# Shaping a nanobody against a DUF493 family protein

A glutamate sits in a loop just past a helix, with a glutamine and two prolines following it. This is the landmark of our site on the target, a DUF493 family protein from Victivallis, or possibly one domain of it. No experiment stands behind these structures and binding outcomes; all are computed.

Target: MAKQIDPQKQELRFPVDWEFRVIVETAKAEAARPALAAVLEKYEQPPLLHNGLNSSSGRYQTFKAPATLISREMMEALAADLAAVEGVKFVL

Starting nanobody: DVQLVESGGGLVQPGGSLRLSCAASESIFSRLSMAWYRQGPGEQRELVAVISRGGSTAYADSVKGRFTISRDNAKNMVYLLMSNLRPEDTAVYYCNRGRTGPWGQGTQVTVSS

Here is the predicted structure of the unmutated complex.
Amino acid sequence: MAKQIDPQKQELRFPVDWEFRVIVETAKAEAARPALAAVLEKYEQPPLLHNGLNSSSGRYQTFKAPATLISREMMEALAADLAAVEGVKFVL
Amino acid sequence: DVQLVESGGGLVQPGGSLRLSCAASESIFSRLSMAWYRQGPGEQRELVAVISRGGSTAYADSVKGRFTISRDNAKNMVYLLMSNLRPEDTAVYYCNRGRTGPWGQGTQVTVSS
């Protein structure tokens, strides 16, 4: 099943294994990591973040946050909670 | 030694039924959603069914209406009841908390025509 474009992601069929990409201000990244892990745990997902690519300027870091999503409501709620962590600029 | 032990597979005729079991460690089970995956010959591992801690479920379209995932939180067990089995259900079945390892050995289900 092909992954599709943000934020509607209308083509997703659930359940699906997904990997959120969380773009964070570098200055905030150290504090954001445990907060993002706690969000994953709230949704019963392993609190496992992986480092992604940083911006060429170094102003941003990417964390990869895998989740097994059972519904669109879960996807939207989890994305919103990730986005609410201080220092997060985007959740893709 | 893995923290996940799948069992209950076997050889069955088309239209038959099997119940798979997954024994999981307390640290994996008690706080997490659990899922069944399968991997057929020459195929990538695919997500089959998922169950939240509170019992909400979702199924891949290929098994919906035929498979039922359940869990017993007191025993740290996850089950997959498979009915109306088809040859294309032949695979090694794995349980896990997501597609990230570690994986157990899995349990082989073979549906022969």

Numbering runs sequentially along each chain, without an antibody scheme. The landmark is target E44, which hydrogen-bonds with binder S33 and R53. Binder V50 and A58 cover a nonpolar patch formed by target P15 and I70. In the framework, binder Y37 hydrogen-bonds to target D17, L47 lies against target P15, V16 and T68, and D61 pairs with target R13.

Each step changes the binder and is compared with the parent sequence, the best design so far.

## Step 1: L32Y, S33Y and A58D

Are these changes expected to increase affinity for the target?

Prediction: No; a large decrease is expected. In the parent, CDR1 residue L32 rests against target E44, Q45 and P46, beside S33 and its hydrogen bonds. The variant has no reliable pose, so we cannot tell whether the two rings or the new charge in CDR2 are responsible.

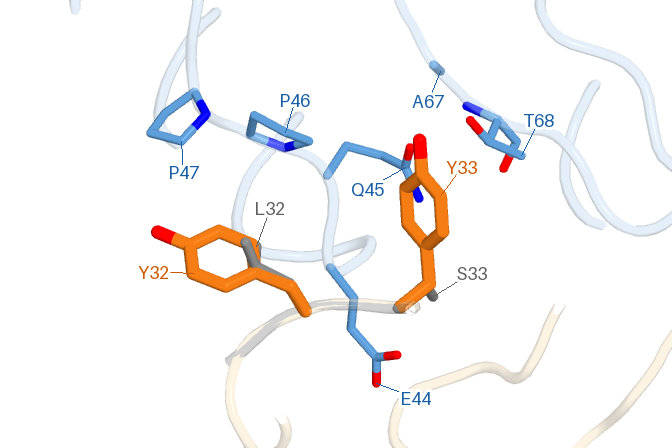
S33Y and L32Y overlaid on the parent's pose near target E44, Q45 and P46, with old side chains gray, new ones orange and target residues blue. Here and below, any dashes link polar atoms that lie close in one sampled model; the text counts only contacts that most of the models share.

## Step 2: L32I, V50E and R97K

Which better describes this variant: a stronger binder than the parent, or a weaker one?

Prediction: A much weaker one, with no dependable placement. L32I and R97K are conservative changes beside target P46. V50E brings a charge to a CDR2 position covering target P15, T68 and I70. Burying a carboxylate is costly, making it a plausible but unproven cause.

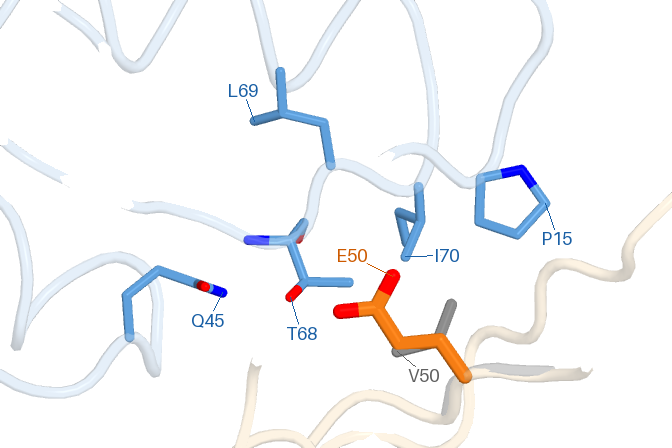
V50E overlaid on the parent's pose near target P15, T68 and I70.

## Step 3: L32N and V50Y

Would this variant bind less well than the parent?

Prediction: Yes, less well. Polar N32 only grazes the target stretch from E44 to P46 that leucine covered. Y50 keeps target T68 and I70 but loses P15. Binder S33 and R53 gain contacts with target E44, apparently too little to offset the lost packing.

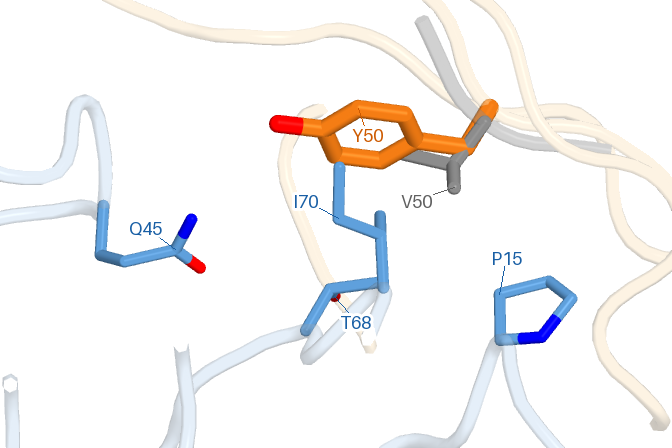
V50Y with target P15, T68 and I70.

## Step 4: A58D

How should we rate A58D: better binder, worse binder, or equivalent?

Prediction: A far worse binder. Alanine's methyl group fits against target P15 and I70, whereas aspartate leaves no credible pose. This nonpolar patch probably cannot repay the cost of stripping water from a charge. A58D alone could account for step 1.

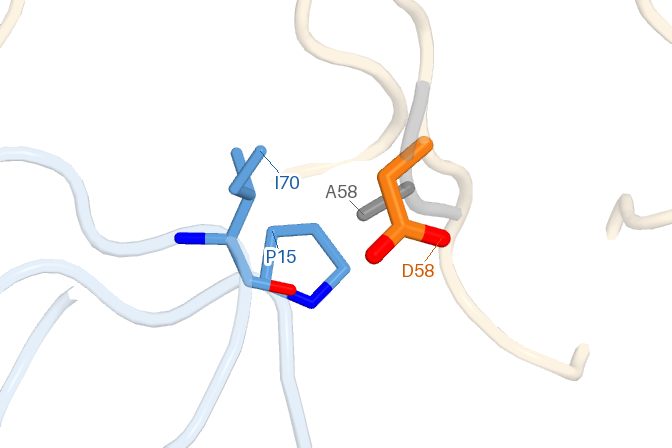
A58D with target P15 and I70.

## Step 5: L32A and R97F

Do these changes leave binding better or worse than the parent's?

Prediction: Much worse. L32 and CDR3 residue R97 both lie against target P46. One shrinks and the other becomes a rigid ring, and the complex is no longer well defined. Either change could be responsible.

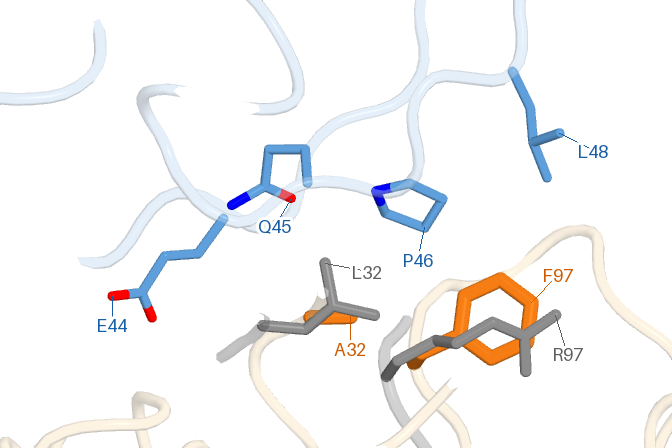
L32A and R97F with target E44, Q45, P46 and L48.

## Step 6: R31Y and R97P

Is this pair expected to increase affinity?

Prediction: No; little change is expected. In CDR1, Y31 gives up arginine's salt bridge with target E41 and just brushes E44. P97 keeps the contact with target P46. Neither arginine's charge seems essential, although opposing effects could cancel. The parent stays.

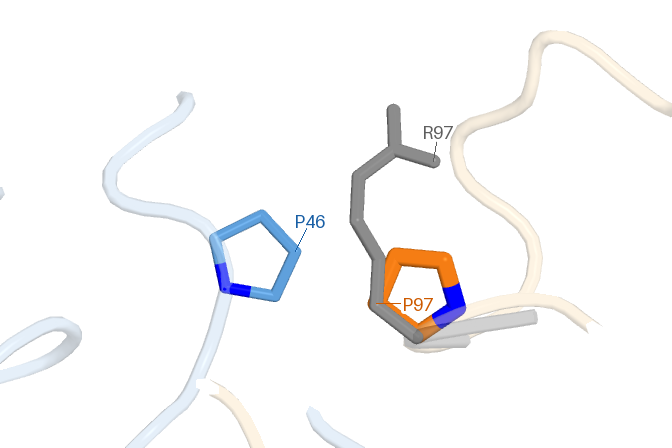
R97P with target P46.

## Step 7: R97Q and R99E

Is this variant a stronger binder than the parent, or a weaker one?

Prediction: A far weaker one, whose position is unresolved. R97 lay against target P46, and R99 against target D17. Glutamate at 99 could repel that aspartate, though we cannot separate its effect from R97Q.

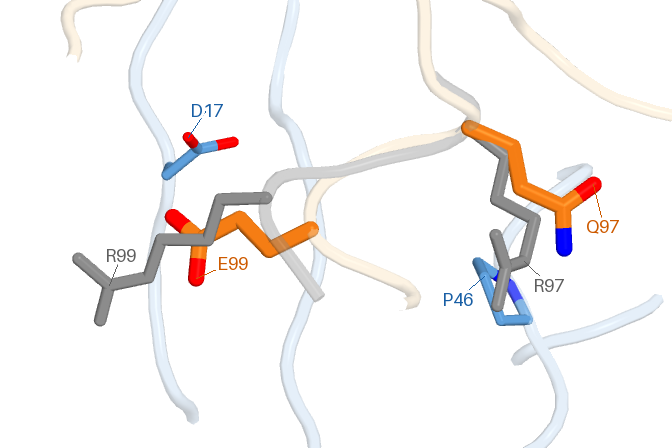
R99E and R97Q overlaid on the parent's pose near target D17 and P46.

## Step 8: S33E, R53F and R99L

Would this variant bind less well than the parent?

Prediction: Yes, far less well, and no trustworthy pose emerges. An acid replaces the serine that bonded to target E44, while uncharged side chains replace the arginines near target E44 and D17. All three plausibly suit this acidic surface less.

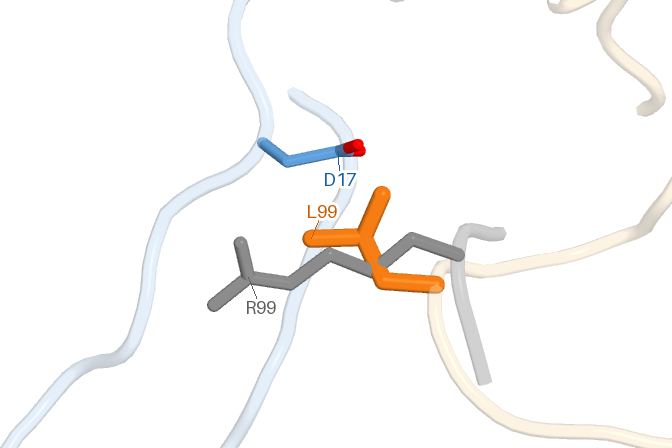
R99L overlaid on the parent's pose near target D17.

## Step 9: R31E, V50T and A58F

Is this binder better, worse, or equivalent?

Prediction: Far worse, with no settled binding arrangement. R31E reverses the charge facing target E41. V50T adds polarity and A58F adds bulk over target P15 and I70. Repulsion, a buried hydroxyl and crowding are all possible causes.

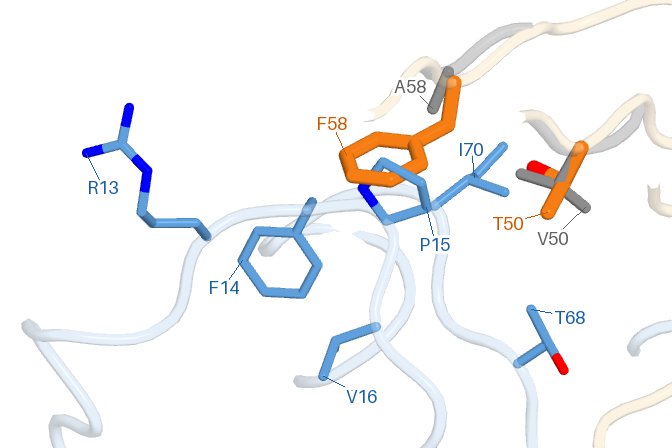
V50T and A58F overlaid on the parent's pose near target P15, T68 and I70.

## Step 10: R31K

Does R31K leave binding better or worse?

Prediction: Neither; binding looks about equal, so the parent stays. Lysine keeps the charge but loses the salt bridge to target E41, only skimming E44. Meanwhile binder R99 gains a salt bridge with target D17. As in step 6, the E41 bridge appears dispensable.

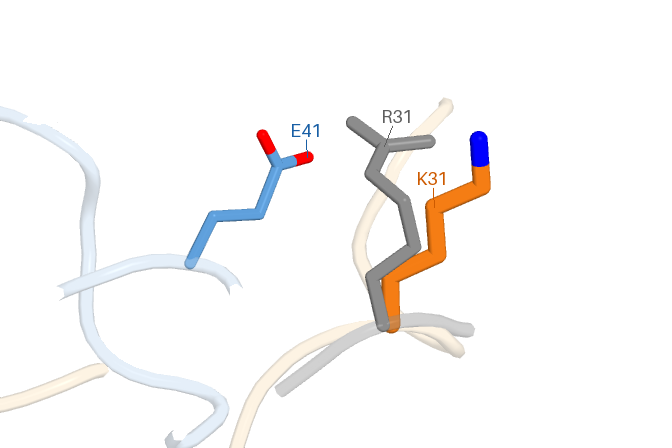
R31K with target E41.

## Step 11: S33Y and R53D

Are these changes expected to increase affinity?

Prediction: No; essentially no change is expected. Both positions keep their backbone hydrogen bonds to target E44. Y33 loses serine's additional bond but nestles against target E44, I70 and M74. Elsewhere, binder L47 loses target T68, and binder R97 loses target P46. Gains and losses may balance, and the parent stays.

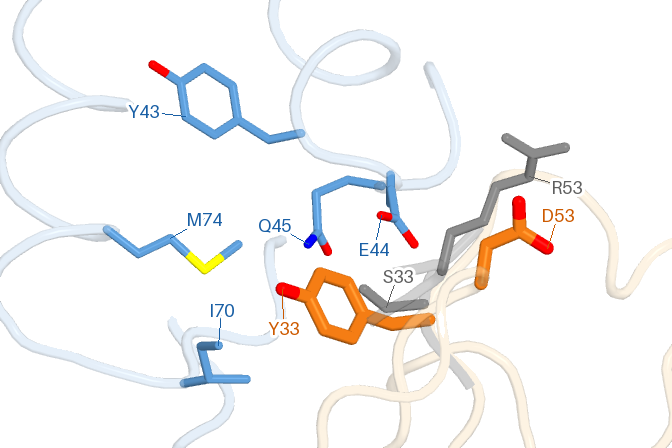
S33Y and R53D with target E44, I70 and M74.

## Step 12: R53S

Is the R53S variant a stronger binder or a weaker one?

Prediction: A much weaker one, lacking a reliable pose. CDR2 residue R53 bonds to target E44 through its backbone, which serine also has. Lost charge is an incomplete explanation, since aspartate was tolerated alongside S33Y. The contacts do not explain this result.

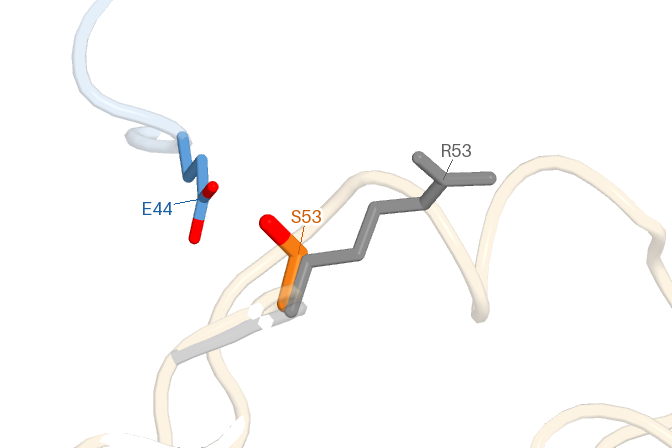
R53S overlaid on the parent's pose near target E44.

## Step 13: L32Y and A58D

Would this variant bind less well than the parent?

Prediction: Yes, far less well. With no dependable pose, we cannot see how tyrosine meets target E44, Q45 and P46. A58D, over target P15 and I70, was already this damaging alone, so we learn little about L32Y.

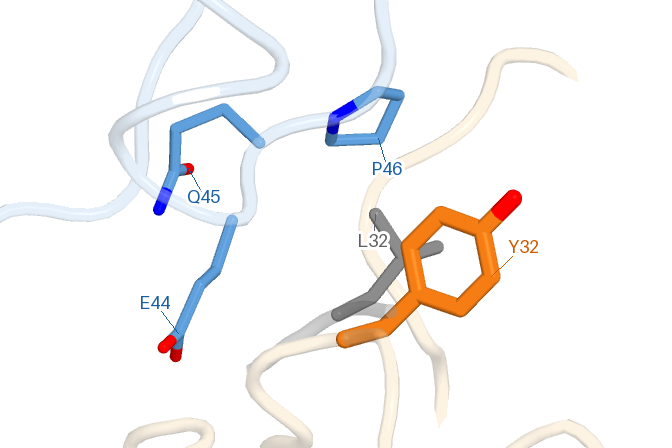
L32Y overlaid on the parent's pose near target E44, Q45 and P46.

## Step 14: S33Q

How does S33Q rate: better, worse, or equivalent?

Prediction: A better binder. Glutamine preserves the backbone-to-backbone bond with target E44. It gives up serine's other bond there, but reaches the backbone of target T68 and lies against I70. A longer, neutral polar side chain seems to tie the two parts of the site together. S33Q enters the parent sequence.

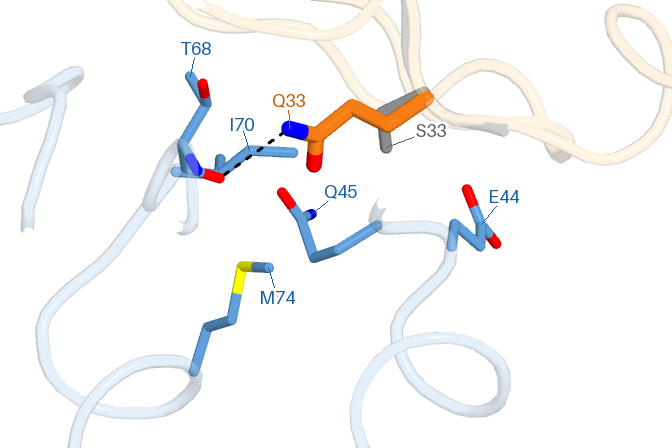
S33Q with target E44, T68 and I70.

## Step 15: L32Y and T100D

Do these changes leave binding better or worse than the new parent's?

Prediction: Better. In this parent, L32 lies against only target E44; tyrosine spreads across E44, Q45, P46 and P47. Aromatic rings pair well with prolines, which may explain the gain. In CDR3, T100 had no steady contact, and D100 lightly touches target H50 and P66. Binder Q33 also gains hydrogen bonds to target E44 and Q45, and binder R53 settles against E44. Neither change is isolated, and both carry forward.

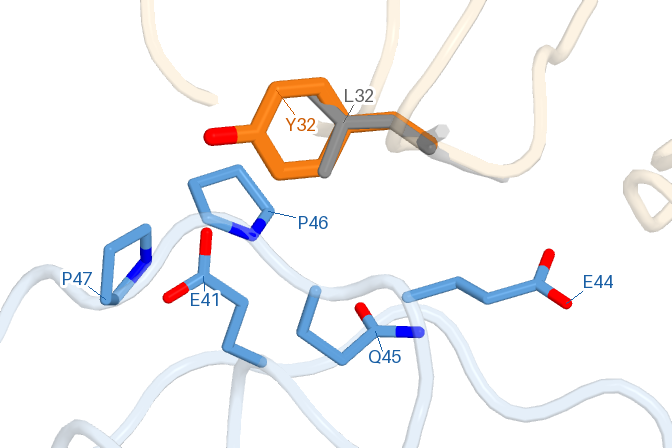
L32Y with target E44, Q45, P46 and P47.

## Step 16: R31N, Y32K and D100M

Are these changes expected to increase affinity?

Prediction: No; a large decrease is expected. K32 abandons the target prolines and only grazes E41 and E44, while position 31 remains marginal. Binder Q33 regains target I70 but loses its backbone-to-backbone bond with E44. M100 does settle against target P66. Losing the ring and the neighboring bond is the likeliest explanation.

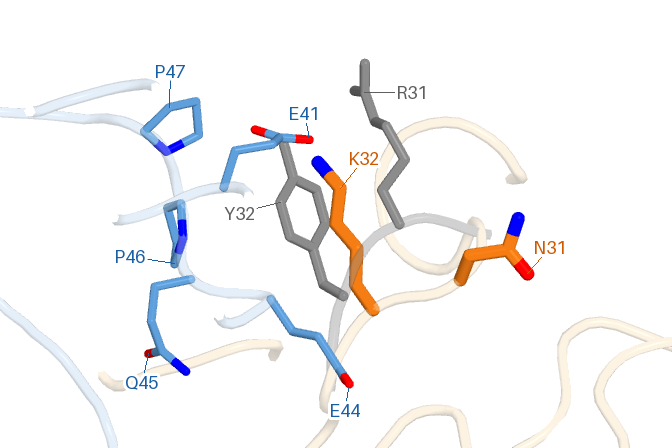
Y32K and R31N with target E41, E44, P46 and P47.

## Step 17: S56E and G98S

Is this variant a stronger binder than the parent, or a weaker one?

Prediction: Neither; it binds about equivalently. CDR2 position 56 moves from a glancing to a firmer contact with target I70. CDR3 position 98 trades a faint touch on target T68 for contact with P46. Binder K64, however, approaches target R13, and those like charges may offset the gains. The parent stays.

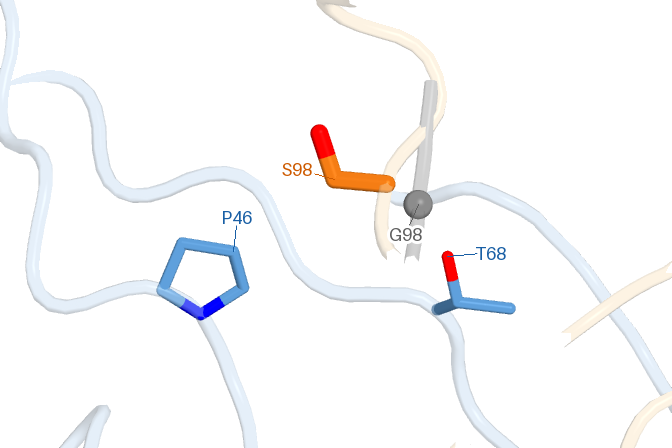
G98S with target P46 and T68.

## Step 18: R31K, S52T and D100E

Would this variant bind less well than the parent?

Prediction: No, it would bind better. K31 makes a salt bridge with target E41, which R31 only skimmed in this parent, and binder Y32 now contacts E41 too. In CDR2, T52 brushes target E44 and I70 as serine did. E100, one carbon longer than aspartate, rests against target L48 and P66. R31K was neutral in step 10, so its neighbors may matter, or the gain may come from the other changes. All three carry forward.

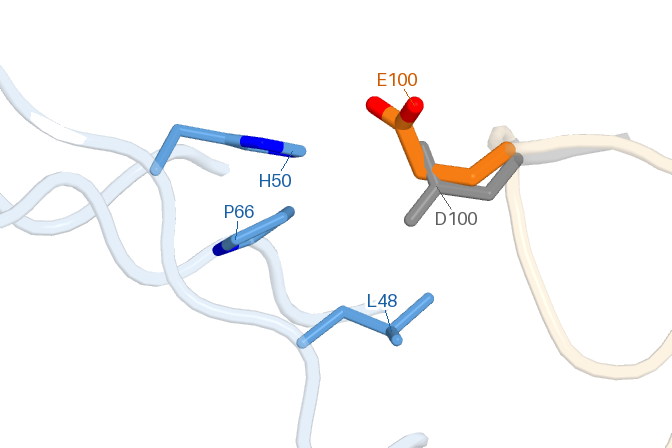
D100E with target L48, H50 and P66.

## Step 19: Y59E and G98D

Is this binder better, worse, or equivalent?

Prediction: A worse binder. CDR2 position 59 stays at the fringe of target F14 and P15. D98 leaves target T68 for P46, and binder R99 gains a hydrogen bond to the backbone of target W18, but binder Y32 loses its packing against target E41. Serine made the same P46 contact without a net loss, so added negative charge may be the problem. Neither change is kept.

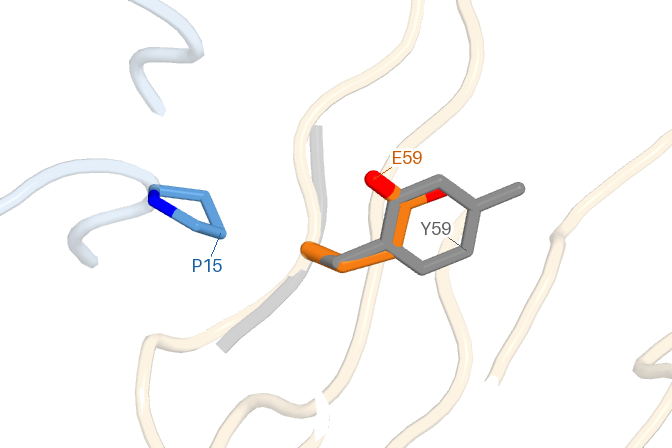
Y59E with target P15.

## The resulting design

The best design comes from step 18 and carries R31K, L32Y, S33Q, S52T and T100E. It is predicted to bind far better than the starting nanobody, with a confidently modelled interface.

Final sequence: DVQLVESGGGLVQPGGSLRLSCAASESIFSKYQMAWYRQGPGEQRELVAVITRGGSTAYADSVKGRFTISRDNAKNMVYLLMSNLRPEDTAVYYCNRGREGPWGQGTQVTVSS

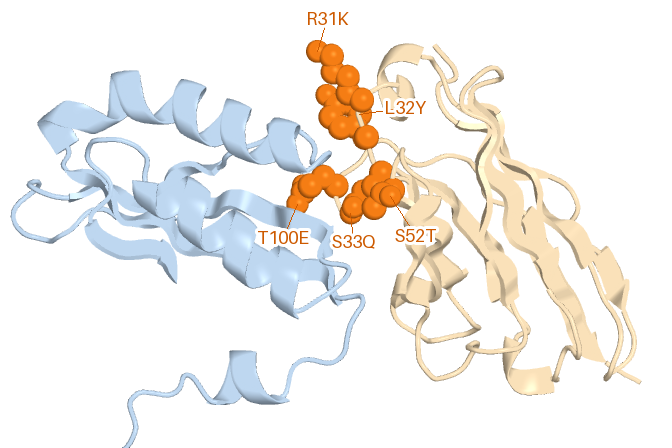
The final complex, with the target pale blue, the binder pale orange and side chains that differ from the start as orange spheres.

## What this target wants

The predictions favor a binder that holds the target's E44 loop with CDR1. At binder position 33 they favor glutamine, which keeps the backbone bond to target E44 while reaching Q45 and T68. At 32 they favor tyrosine, covering the loop through P47 and hydrogen-bonding to E41. Lysine at 31 and glutamate at 100 suit the edges, though their individual contributions are uncertain.

Over target P15 and I70, the predictions favor keeping compact, nonpolar V50 and A58. They also favor keeping binder R53 by target E44 and binder R99 by target D17. Framework residues Y37, L47 and D61 remain in the interface but were never varied.

The clearest changes to avoid are A58D and R53S, each predicted to be very damaging alone. Evidence from combined changes also argues against alanine, asparagine or lysine at 32, polar or bulky residues at 50, and an acid at 99 facing target D17.